User: What chemical problem does this site on the DUF1659 domain-containing protein from Bacillaceae pose for a nanobody?

Target: MAQTVAAATSLRIYFETGMNEKGDPIYKSKTLSNVKNSATADQLHQAAQAFGSLSEHPVNSVQRNDTFDVIA

Starting nanobody: QVQLVETGGGLVQTGGSLRLSCKASGRTSDIDIIGWFRQAPGKERDFVAKIDISEDSITYADSVKGRFTISRDNASNMVYLLMNNLKPEDTAVYYCAAVAVFLDDYGNIVAKAYWGQGTQVTVSS

This is the structural model for those sequences.
Amino acid sequence: MAQTVAAATSLRIYFETGMNEKGDPIYKSKTLSNVKNSATADQLHQAAQAFGSLSEHPVNSVQRNDTFDVIA
Amino acid sequence: QVQLVETGGGLVQTGGSLRLSCKASGRTSDIDIIGWFRQAPGKERDFVAKIDISEDSITYADSVKGRFTISRDNASNMVYLLMNNLKPEDTAVYYCAAVAVFLDDYGNIVAKAYWGQGTQVTVSS
């Protein structure tokens, strides 16, 4: 019987740093790897806020990325 | 726990130079970002410069590029801000700040910001 098993979780924080010549926003990101899949949204949000407090630019968005292995 | 202590502030004439120092102590191996902010009277705290240790990168505010240099001495847990060609608008309390990244009791990642007490820099015209 095949299963999906959590393999990796990361947190990516996007900061809006300016605009290009056409007026589109430019973003930079900070990634924290090796986050446990048991991490809560509140924990991830608090971590993002810590990085935001030392950023030149405001936090635009915060993303959680999960990778799963499919095994049999 | 991380503690940050700033030194090196003082009074300097326009065009002069100062070097600020920040000594980090405690769990310094957890520090991922360390840098400098400043707050002038009646204004919000402004970003000055930072070192992102995990990304091995340095960022400066536009207002200080070419005049200020941030550096780090890992052996002494010291971070420096060399301030050249100082202007009256650089007058502020300068804060050392850091983000430390560590694991909690459940193995979940935690990031926390730490701030020093601040050191006064006054640039006379």
């Amino acid at each position: 019987m095949a299963q999906t098993v959590a393999a990796a979780t990361s947190l990516r924080i996007y900061f809006e740093t300016g605009m290009n010549e056409k007026g589109d926003p430019i973003y930079k990101s900070k990634t924290l790897s090796n986050v446990k899949n048991s991490a809560t949204a509140d924990q991830l949000h608090q971590a993002a806020q810590a990085f935001g407090s030392l950023s030149e630019h405001p936090v635009n968005s915060v993303q959680r990325n999960d990778t799963f292995d499919v095994i049999a | 726990q991380v503690q940050l202590v700033e030194t090196g502030g003082g009074l300097v004439q326009t065009g002069g130079s100062l070097r600020l120092s920040c000594k980090a102590s405690g769990r310094t191996s957890d520090i991922d970002i360390i840098g400098w902010f400043r707050q002038a009277p009646g204004k919000e705290r402004d970003f000055v410069a930072k070192i992102d240790i995990s990304e091995d990168s340095i960022t400066y505010a536009d207002s200080v590029k070419g005049r200020f240099t941030i550096s780090r001495d890992n052996a002494s847990n010291m971070v420096y801000l060399l301030m050249n060609n100082l202007k009256p608008e650089d007058t502020a309390v300068y804060y050392c700040a850091a983000v430390a990244v560590f694991l909690d009791d459940y193995g979940n990642i935690v990031a926390k910001a730490y701030w020093g007490q601040g050191t006064q820099v006054t640039v006379s015209s």

Advisor: The site combines a helical stretch bearing nonpolar side chains with a strand and loop carrying lysines, so a binder faces both greasy and charged surface. Nothing here is measured: all structures and effects on binding are computed. Numbering is sequential along each chain, with no antibody scheme. Each round alters the incumbent, the best design so far.

User: Binder Ile33, in CDR1, rests against target Phe51 and Leu54. What does p.Ile33Phe do to predicted binding?

Advisor: Decline, and a large one. The variant cannot be placed on the target with confidence. A rigid aromatic ring may be too bulky here.

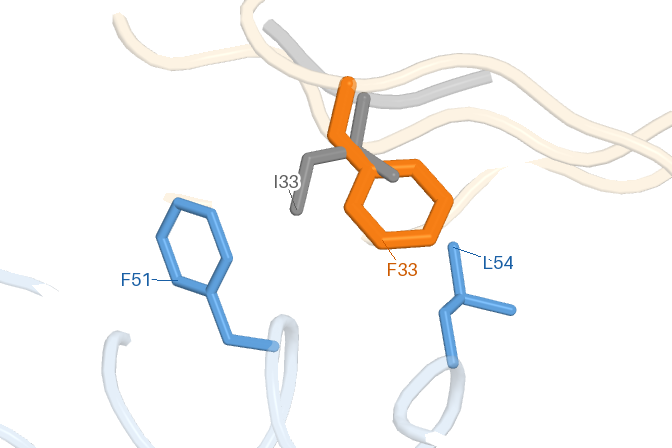
The p.Ile33Phe replacement beside target Phe51 and Leu54, with the old side chain gray, the new one orange and target residues blue. The close-ups each come from a single predicted structure, whose polar contacts are dashed; the text follows the consensus of the predictions, so the two can differ.

User: Binder Glu55, in CDR2, forms a salt bridge with target Lys30. What is the net effect of p.Glu55Arg?

Advisor: A net loss in predicted binding. Arginine hydrogen-bonds to the backbone of target Ser29, but the bridge goes, as does binder Asn108's contact with target Gln43. A positive charge probably sits poorly beside the lysine.

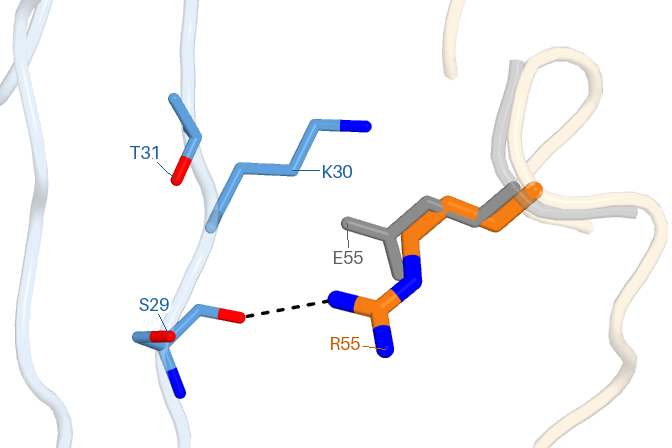
The p.Glu55Arg replacement with target Ser29, Lys30 and Thr31.

User: That Asn108, in CDR3, leans on target Gln43. Would p.Asn108Asp be preferred over the incumbent?

Advisor: No; they are predicted to bind about equally, so the starting design stays. Aspartate gains a salt bridge to target Lys36 and a hydrogen bond to Gln43. The cost of stripping water from the charge may cancel the benefit.

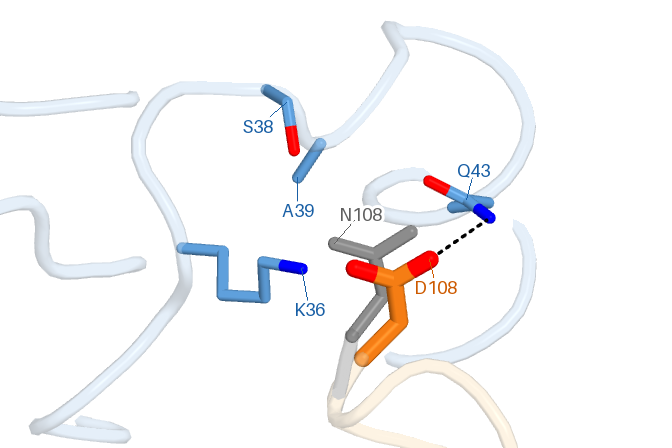
The p.Asn108Asp replacement with target Lys36, Ser38, Ala39 and Gln43.

User: Binder Ile33 meets target Phe51 and Leu54, while Leu103, in CDR3, has no steady contact. How would you sum up p.Ile33Thr with p.Leu103Tyr?

Advisor: A predicted improvement, and both replacements enter the incumbent. Thr33 only grazes target Lys30, Phe51 and Leu54. Tyr103 hydrogen-bonds to the backbone of target Asn34, and binder Glu55 to that of target Thr31. These new bonds may help, but neither replacement can be credited alone.

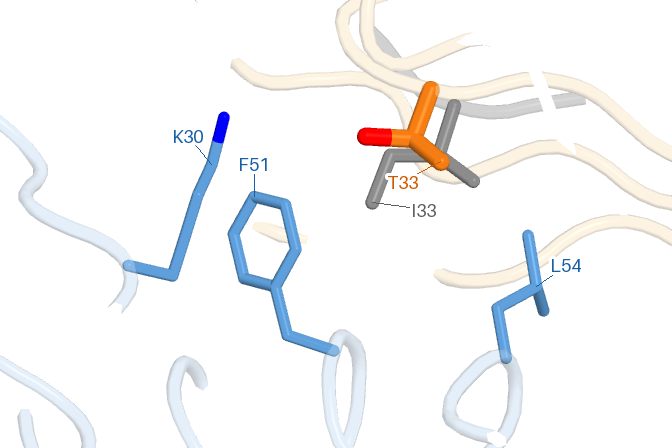
The p.Ile33Thr replacement with target Lys30, Phe51 and Leu54.

User: Binder Gly107, in CDR3, just brushes target Lys36. Where does p.Gly107Asp leave binding overall?

Advisor: With a predicted net gain, so Asp107 is carried forward. It lies against Lys36 and forms a salt bridge, plausibly supplying a countercharge that glycine cannot. Position seems to matter, since bridging the same lysine from binder position 108 brings no gain.

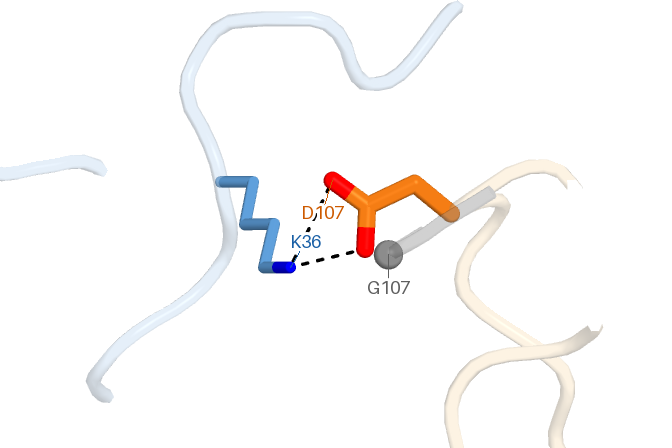
The p.Gly107Asp replacement with target Lys36.

User: Binder Ala97, at the base of CDR3, contacts target Leu54. Would p.Ala97Met be favored over the incumbent?

Advisor: No, the incumbent is predicted to bind far better. Methionine reaches target Ser53 as well as Leu54, and binder Thr33 and Lys50 close in on Leu54. Despite the added contact, the long side chain probably crowds a snug spot.

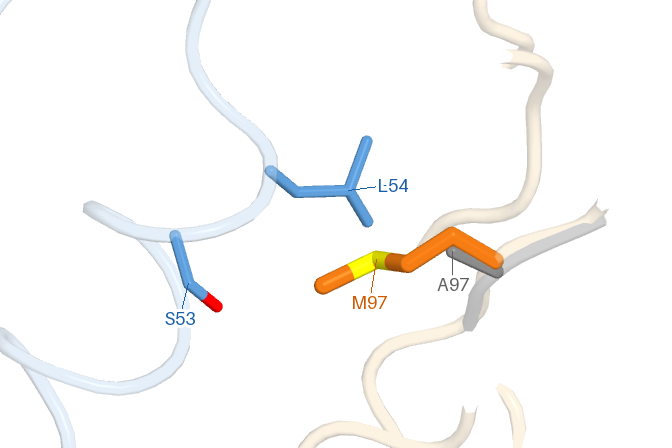
The p.Ala97Met replacement with target Ser53 and Leu54.

User: Binder Asp107 bridges to target Lys36, and Ala113, in CDR3, skims target Ala50, Ser53 and Leu54. What is the verdict on p.Asp107Asn with p.Ala113Tyr?

Advisor: A steep predicted decline. Asn107 still touches Lys36, with a hydrogen bond in place of the bridge. Tyr113 meets Ser53, and Leu54 loses binder Ala97 while gaining Thr33. Lost charge, added bulk or both could be responsible.

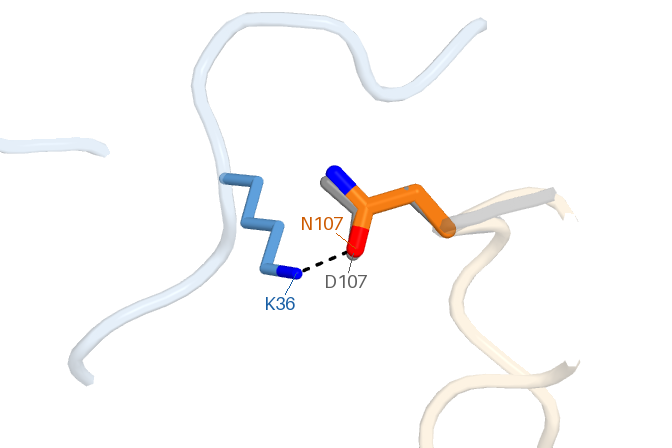
The p.Asp107Asn replacement with target Lys36.

User: Binder Glu55 now lies along target Lys30 and hydrogen-bonds to the Thr31 backbone. What is the net result of p.Glu55Leu?

Advisor: A loss in expected binding. Leucine hardly reaches Lys30 and cannot make that bond, and binder Asp52 also loses its close fit against the lysine. With arginine faring poorly too, this position appears to favor an acid.

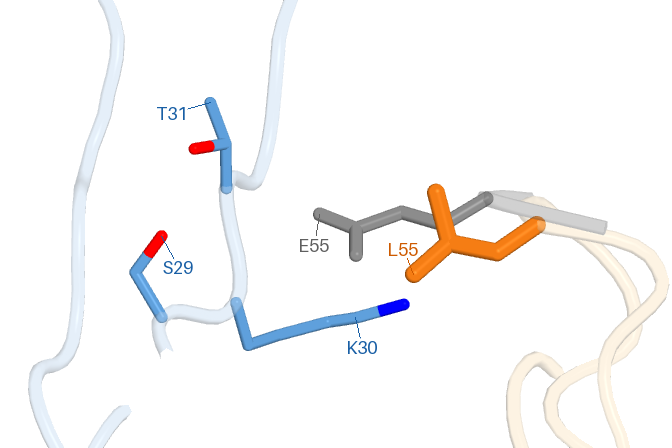
The p.Glu55Leu replacement with target Ser29, Lys30 and Thr31.

User: Binder Lys50, in CDR2, lightly touches target Leu54 and Ser55. Would p.Lys50Asp be the preferred design?

Advisor: No, the incumbent binds better in the predictions. Aspartate keeps only a faint contact with Leu54. Such slight contacts explain little, though a negative charge might be unwelcome near target Glu56.

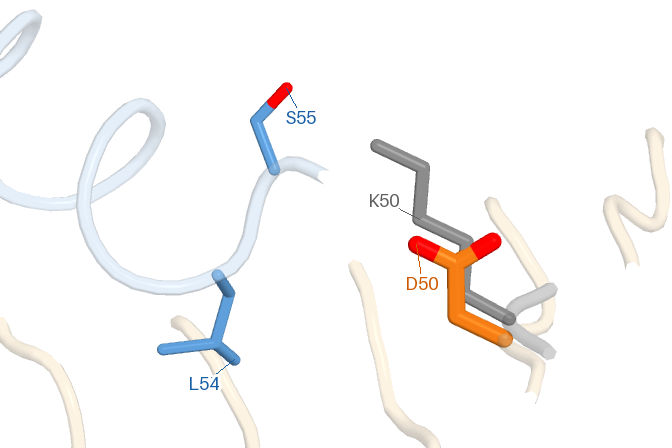
The p.Lys50Asp replacement with target Leu54 and Ser55.

User: Binder Asp52, also in CDR2, nestles against target Lys30 and forms a salt bridge. In brief, what follows from p.Asp52Leu?

Advisor: A large predicted decline. Leucine scarcely meets Lys30. Binder Glu55 takes up a salt bridge there but gives up its close fit and its bond to target Thr31, while binder Ala111 gains target Phe51. Asp52 probably both pairs with the lysine and organizes the contacts around it.

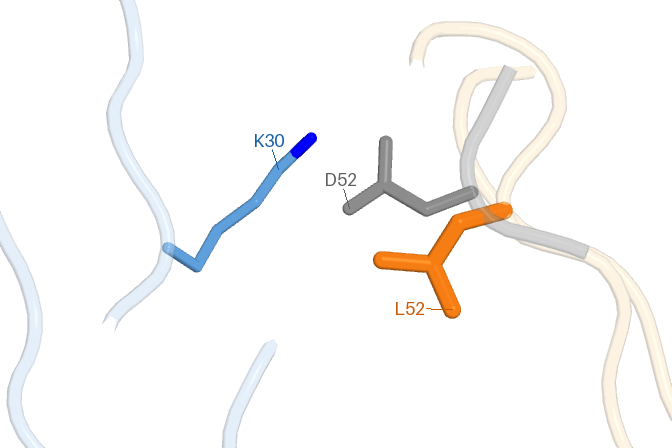
The p.Asp52Leu replacement with target Lys30.

User: Binder Val99, in CDR3, sits against target Ala50, Phe51 and Leu54. What is the overall effect of p.Val99Ser?

Advisor: A large net loss in modelled binding. Serine retains only Phe51. A small polar side chain likely leaves this greasy patch poorly covered.

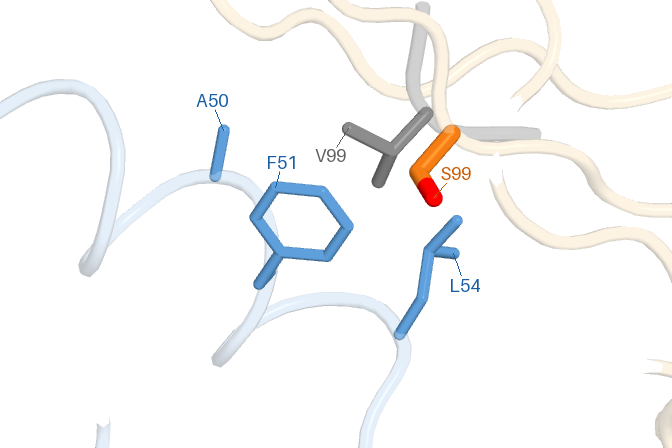
The p.Val99Ser replacement with target Ala50, Phe51 and Leu54.

User: Its binder neighbor Ala98 makes only glancing contact with target Leu54. Would p.Ala98Phe be chosen over the incumbent?

Advisor: No, the incumbent is expected to bind better. Phenylalanine remains just as peripheral to Leu54, although binder Thr33 moves against that residue. The contacts do not explain the loss.

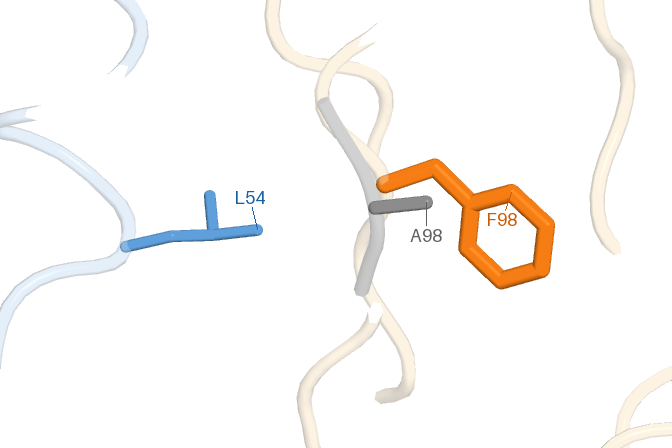
The p.Ala98Phe replacement with target Leu54.

User: Binder Ile109, in CDR3, rests on target Val35. What verdict describes p.Ile109Arg?

Advisor: Decline, as predicted binding goes. Arginine lies against target Leu32 and Asn34 and hydrogen-bonds to the Ser33 backbone. Binder Thr33, Tyr106 and Ala111 gain contacts, but Asp52 and Glu55 loosen around target Lys30, and the bond to target Thr31 goes. Accommodating a long, charged side chain may disturb the CDR2 grip.

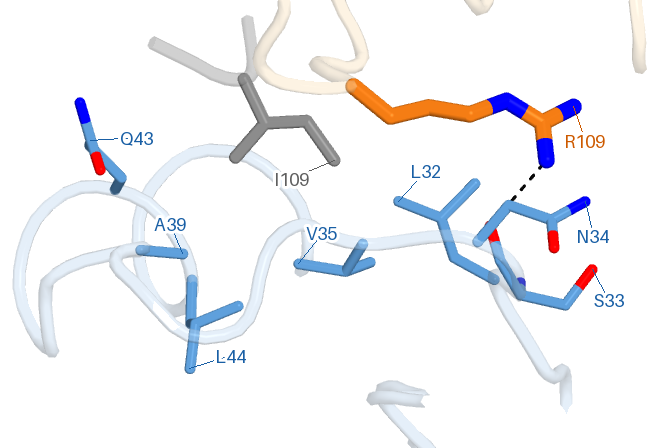
The p.Ile109Arg replacement with target Leu32, Ser33, Asn34, Val35, Ala39, Gln43 and Leu44.

User: Starting again from binder Ile109 on target Val35, what is the net effect of p.Ile109Leu?

Advisor: A net gain in predicted binding, and Leu109 joins the incumbent. It makes only light contact with target Val35, Ala39, Gln43 and Leu44, which does not clearly explain the gain. Moving the branch away from the backbone may let a nonpolar side chain settle more easily.

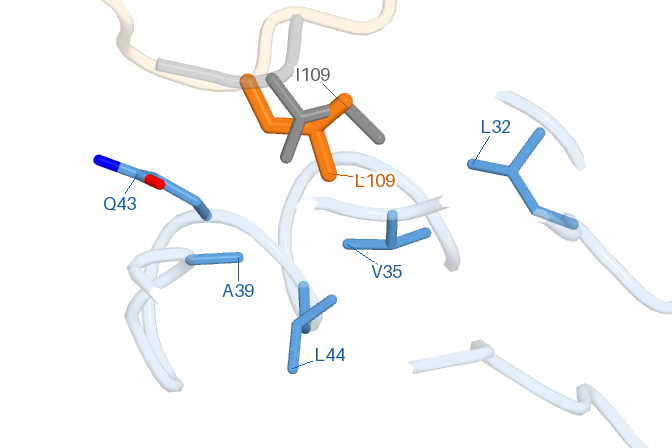
The p.Ile109Leu replacement with target Leu32, Val35, Ala39, Gln43 and Leu44.

User: Binder Ala97 touches target Leu54, and Tyr103 now lies against target Lys36, hydrogen-bonding to its backbone. Would p.Ala97Tyr with p.Tyr103Asp be preferred?

Advisor: No, the incumbent is predicted to bind far better, and the variant has no reliable modelled placement. Crowding at position 97 would fit the methionine result, but losing the ring at 103 could also contribute.

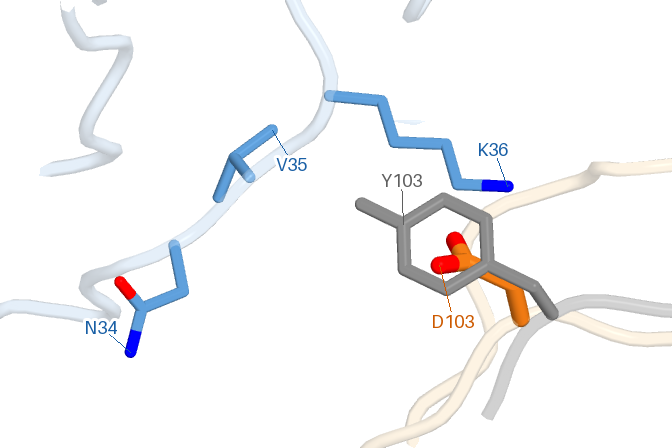
The p.Tyr103Asp replacement with target Asn34, Val35 and Lys36.

User: Binder Ala113 still skims target Ala50, Ser53 and Leu54. In short, what does p.Ala113Tyr do by itself?

Advisor: It brings a predicted decline. Tyrosine presses on Ser53 and Leu54, and binder Ala97 again loses Leu54, suggesting that the ring props the surfaces apart. The earlier pairing with p.Asp107Asn falls further, hinting that the lost charge also matters, although the incumbent differs.

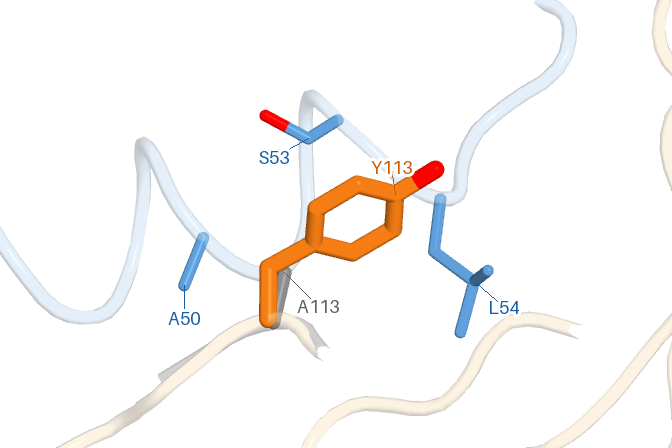
The p.Ala113Tyr replacement with target Ala50, Ser53 and Leu54.

User: Binder Tyr103 engages target Lys36 and its backbone, and Asn108 now hydrogen-bonds to target Gln43. What is the net outcome of p.Tyr103Phe with p.Asn108His?

Advisor: A loss in computed binding. Phe103 rests against target Val35 and Lys36, and His108 against Gln43, but neither keeps its hydrogen bond. Those bonds probably matter, though their shares cannot be separated.

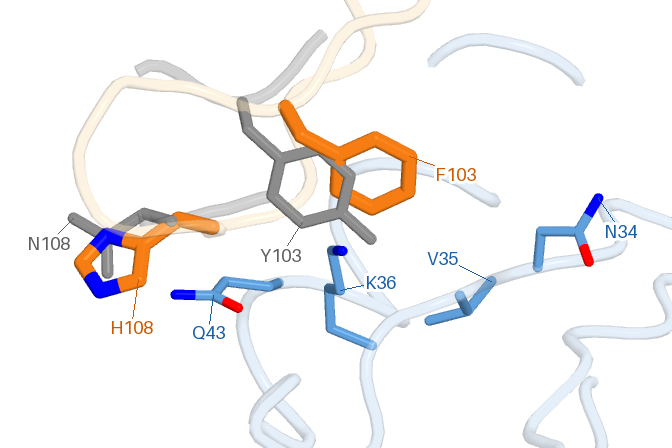
The p.Tyr103Phe and p.Asn108His replacements with target Asn34, Val35, Lys36 and Gln43.

User: Binder Thr33 now contacts target Leu54, and Val99 covers target Ala50, Phe51 and Leu54. Would p.Thr33Tyr with p.Val99Met be favored?

Advisor: No, the incumbent is predicted to bind far better. Tyr33 reaches Phe51 and Leu54, and Met99 keeps valine's partners. Binder Ala111 gains Phe51 and Ala113 gains Leu54, but binder Lys50 loses a hydrogen bond to the Leu54 backbone. Overfilling is plausible, as with phenylalanine at 33, though either replacement could be responsible.

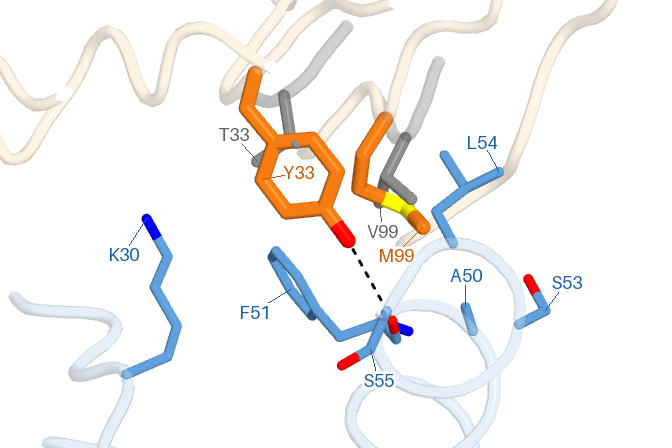
The p.Val99Met and p.Thr33Tyr replacements with target Lys30, Ala50, Phe51, Ser53, Leu54 and Ser55.

User: Which design is best overall?

Advisor: The one carrying p.Ile33Thr, p.Leu103Tyr, p.Gly107Asp and p.Ile109Leu. It is predicted to bind far better than the starting nanobody, with a confidently modelled interface.

Final nanobody: QVQLVETGGGLVQTGGSLRLSCKASGRTSDIDTIGWFRQAPGKERDFVAKIDISEDSITYADSVKGRFTISRDNASNMVYLLMNNLKPEDTAVYYCAAVAVFYDDYDNLVAKAYWGQGTQVTVSS

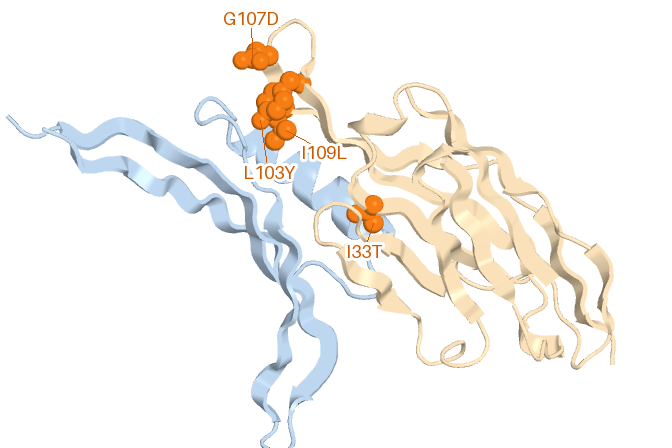
The whole final complex, with the target pale blue, the binder pale orange and side chains that differ from the start as orange spheres.

User: What does this target want from a binder?

Advisor: The predictions favor compact side chains over target Ala50, Phe51 and Leu54: binder Thr33, Ala97 and Val99, with Ala98 and Ala113 staying small. Binder Val101 and framework Phe37 and Trp115 also cover this patch, though no round varies them.

They favor acids at the target's lysines. Binder Asp52 and Glu55 engage target Lys30, alongside the untested Asp32 and Ser54, while binder Asp107 pairs with target Lys36. Nonpolar leucine suits binder position 109, and the preferred design keeps the hydrogen bonds from binder Lys50, Tyr103 and Asn108.

They disfavor added bulk around target Leu54, serine at binder position 99, arginine at 109, aspartate at 50 and removing the acids at 52 or 55. Extra contacts alone are a poor guide, since several larger side chains touch more of the target yet lower predicted binding.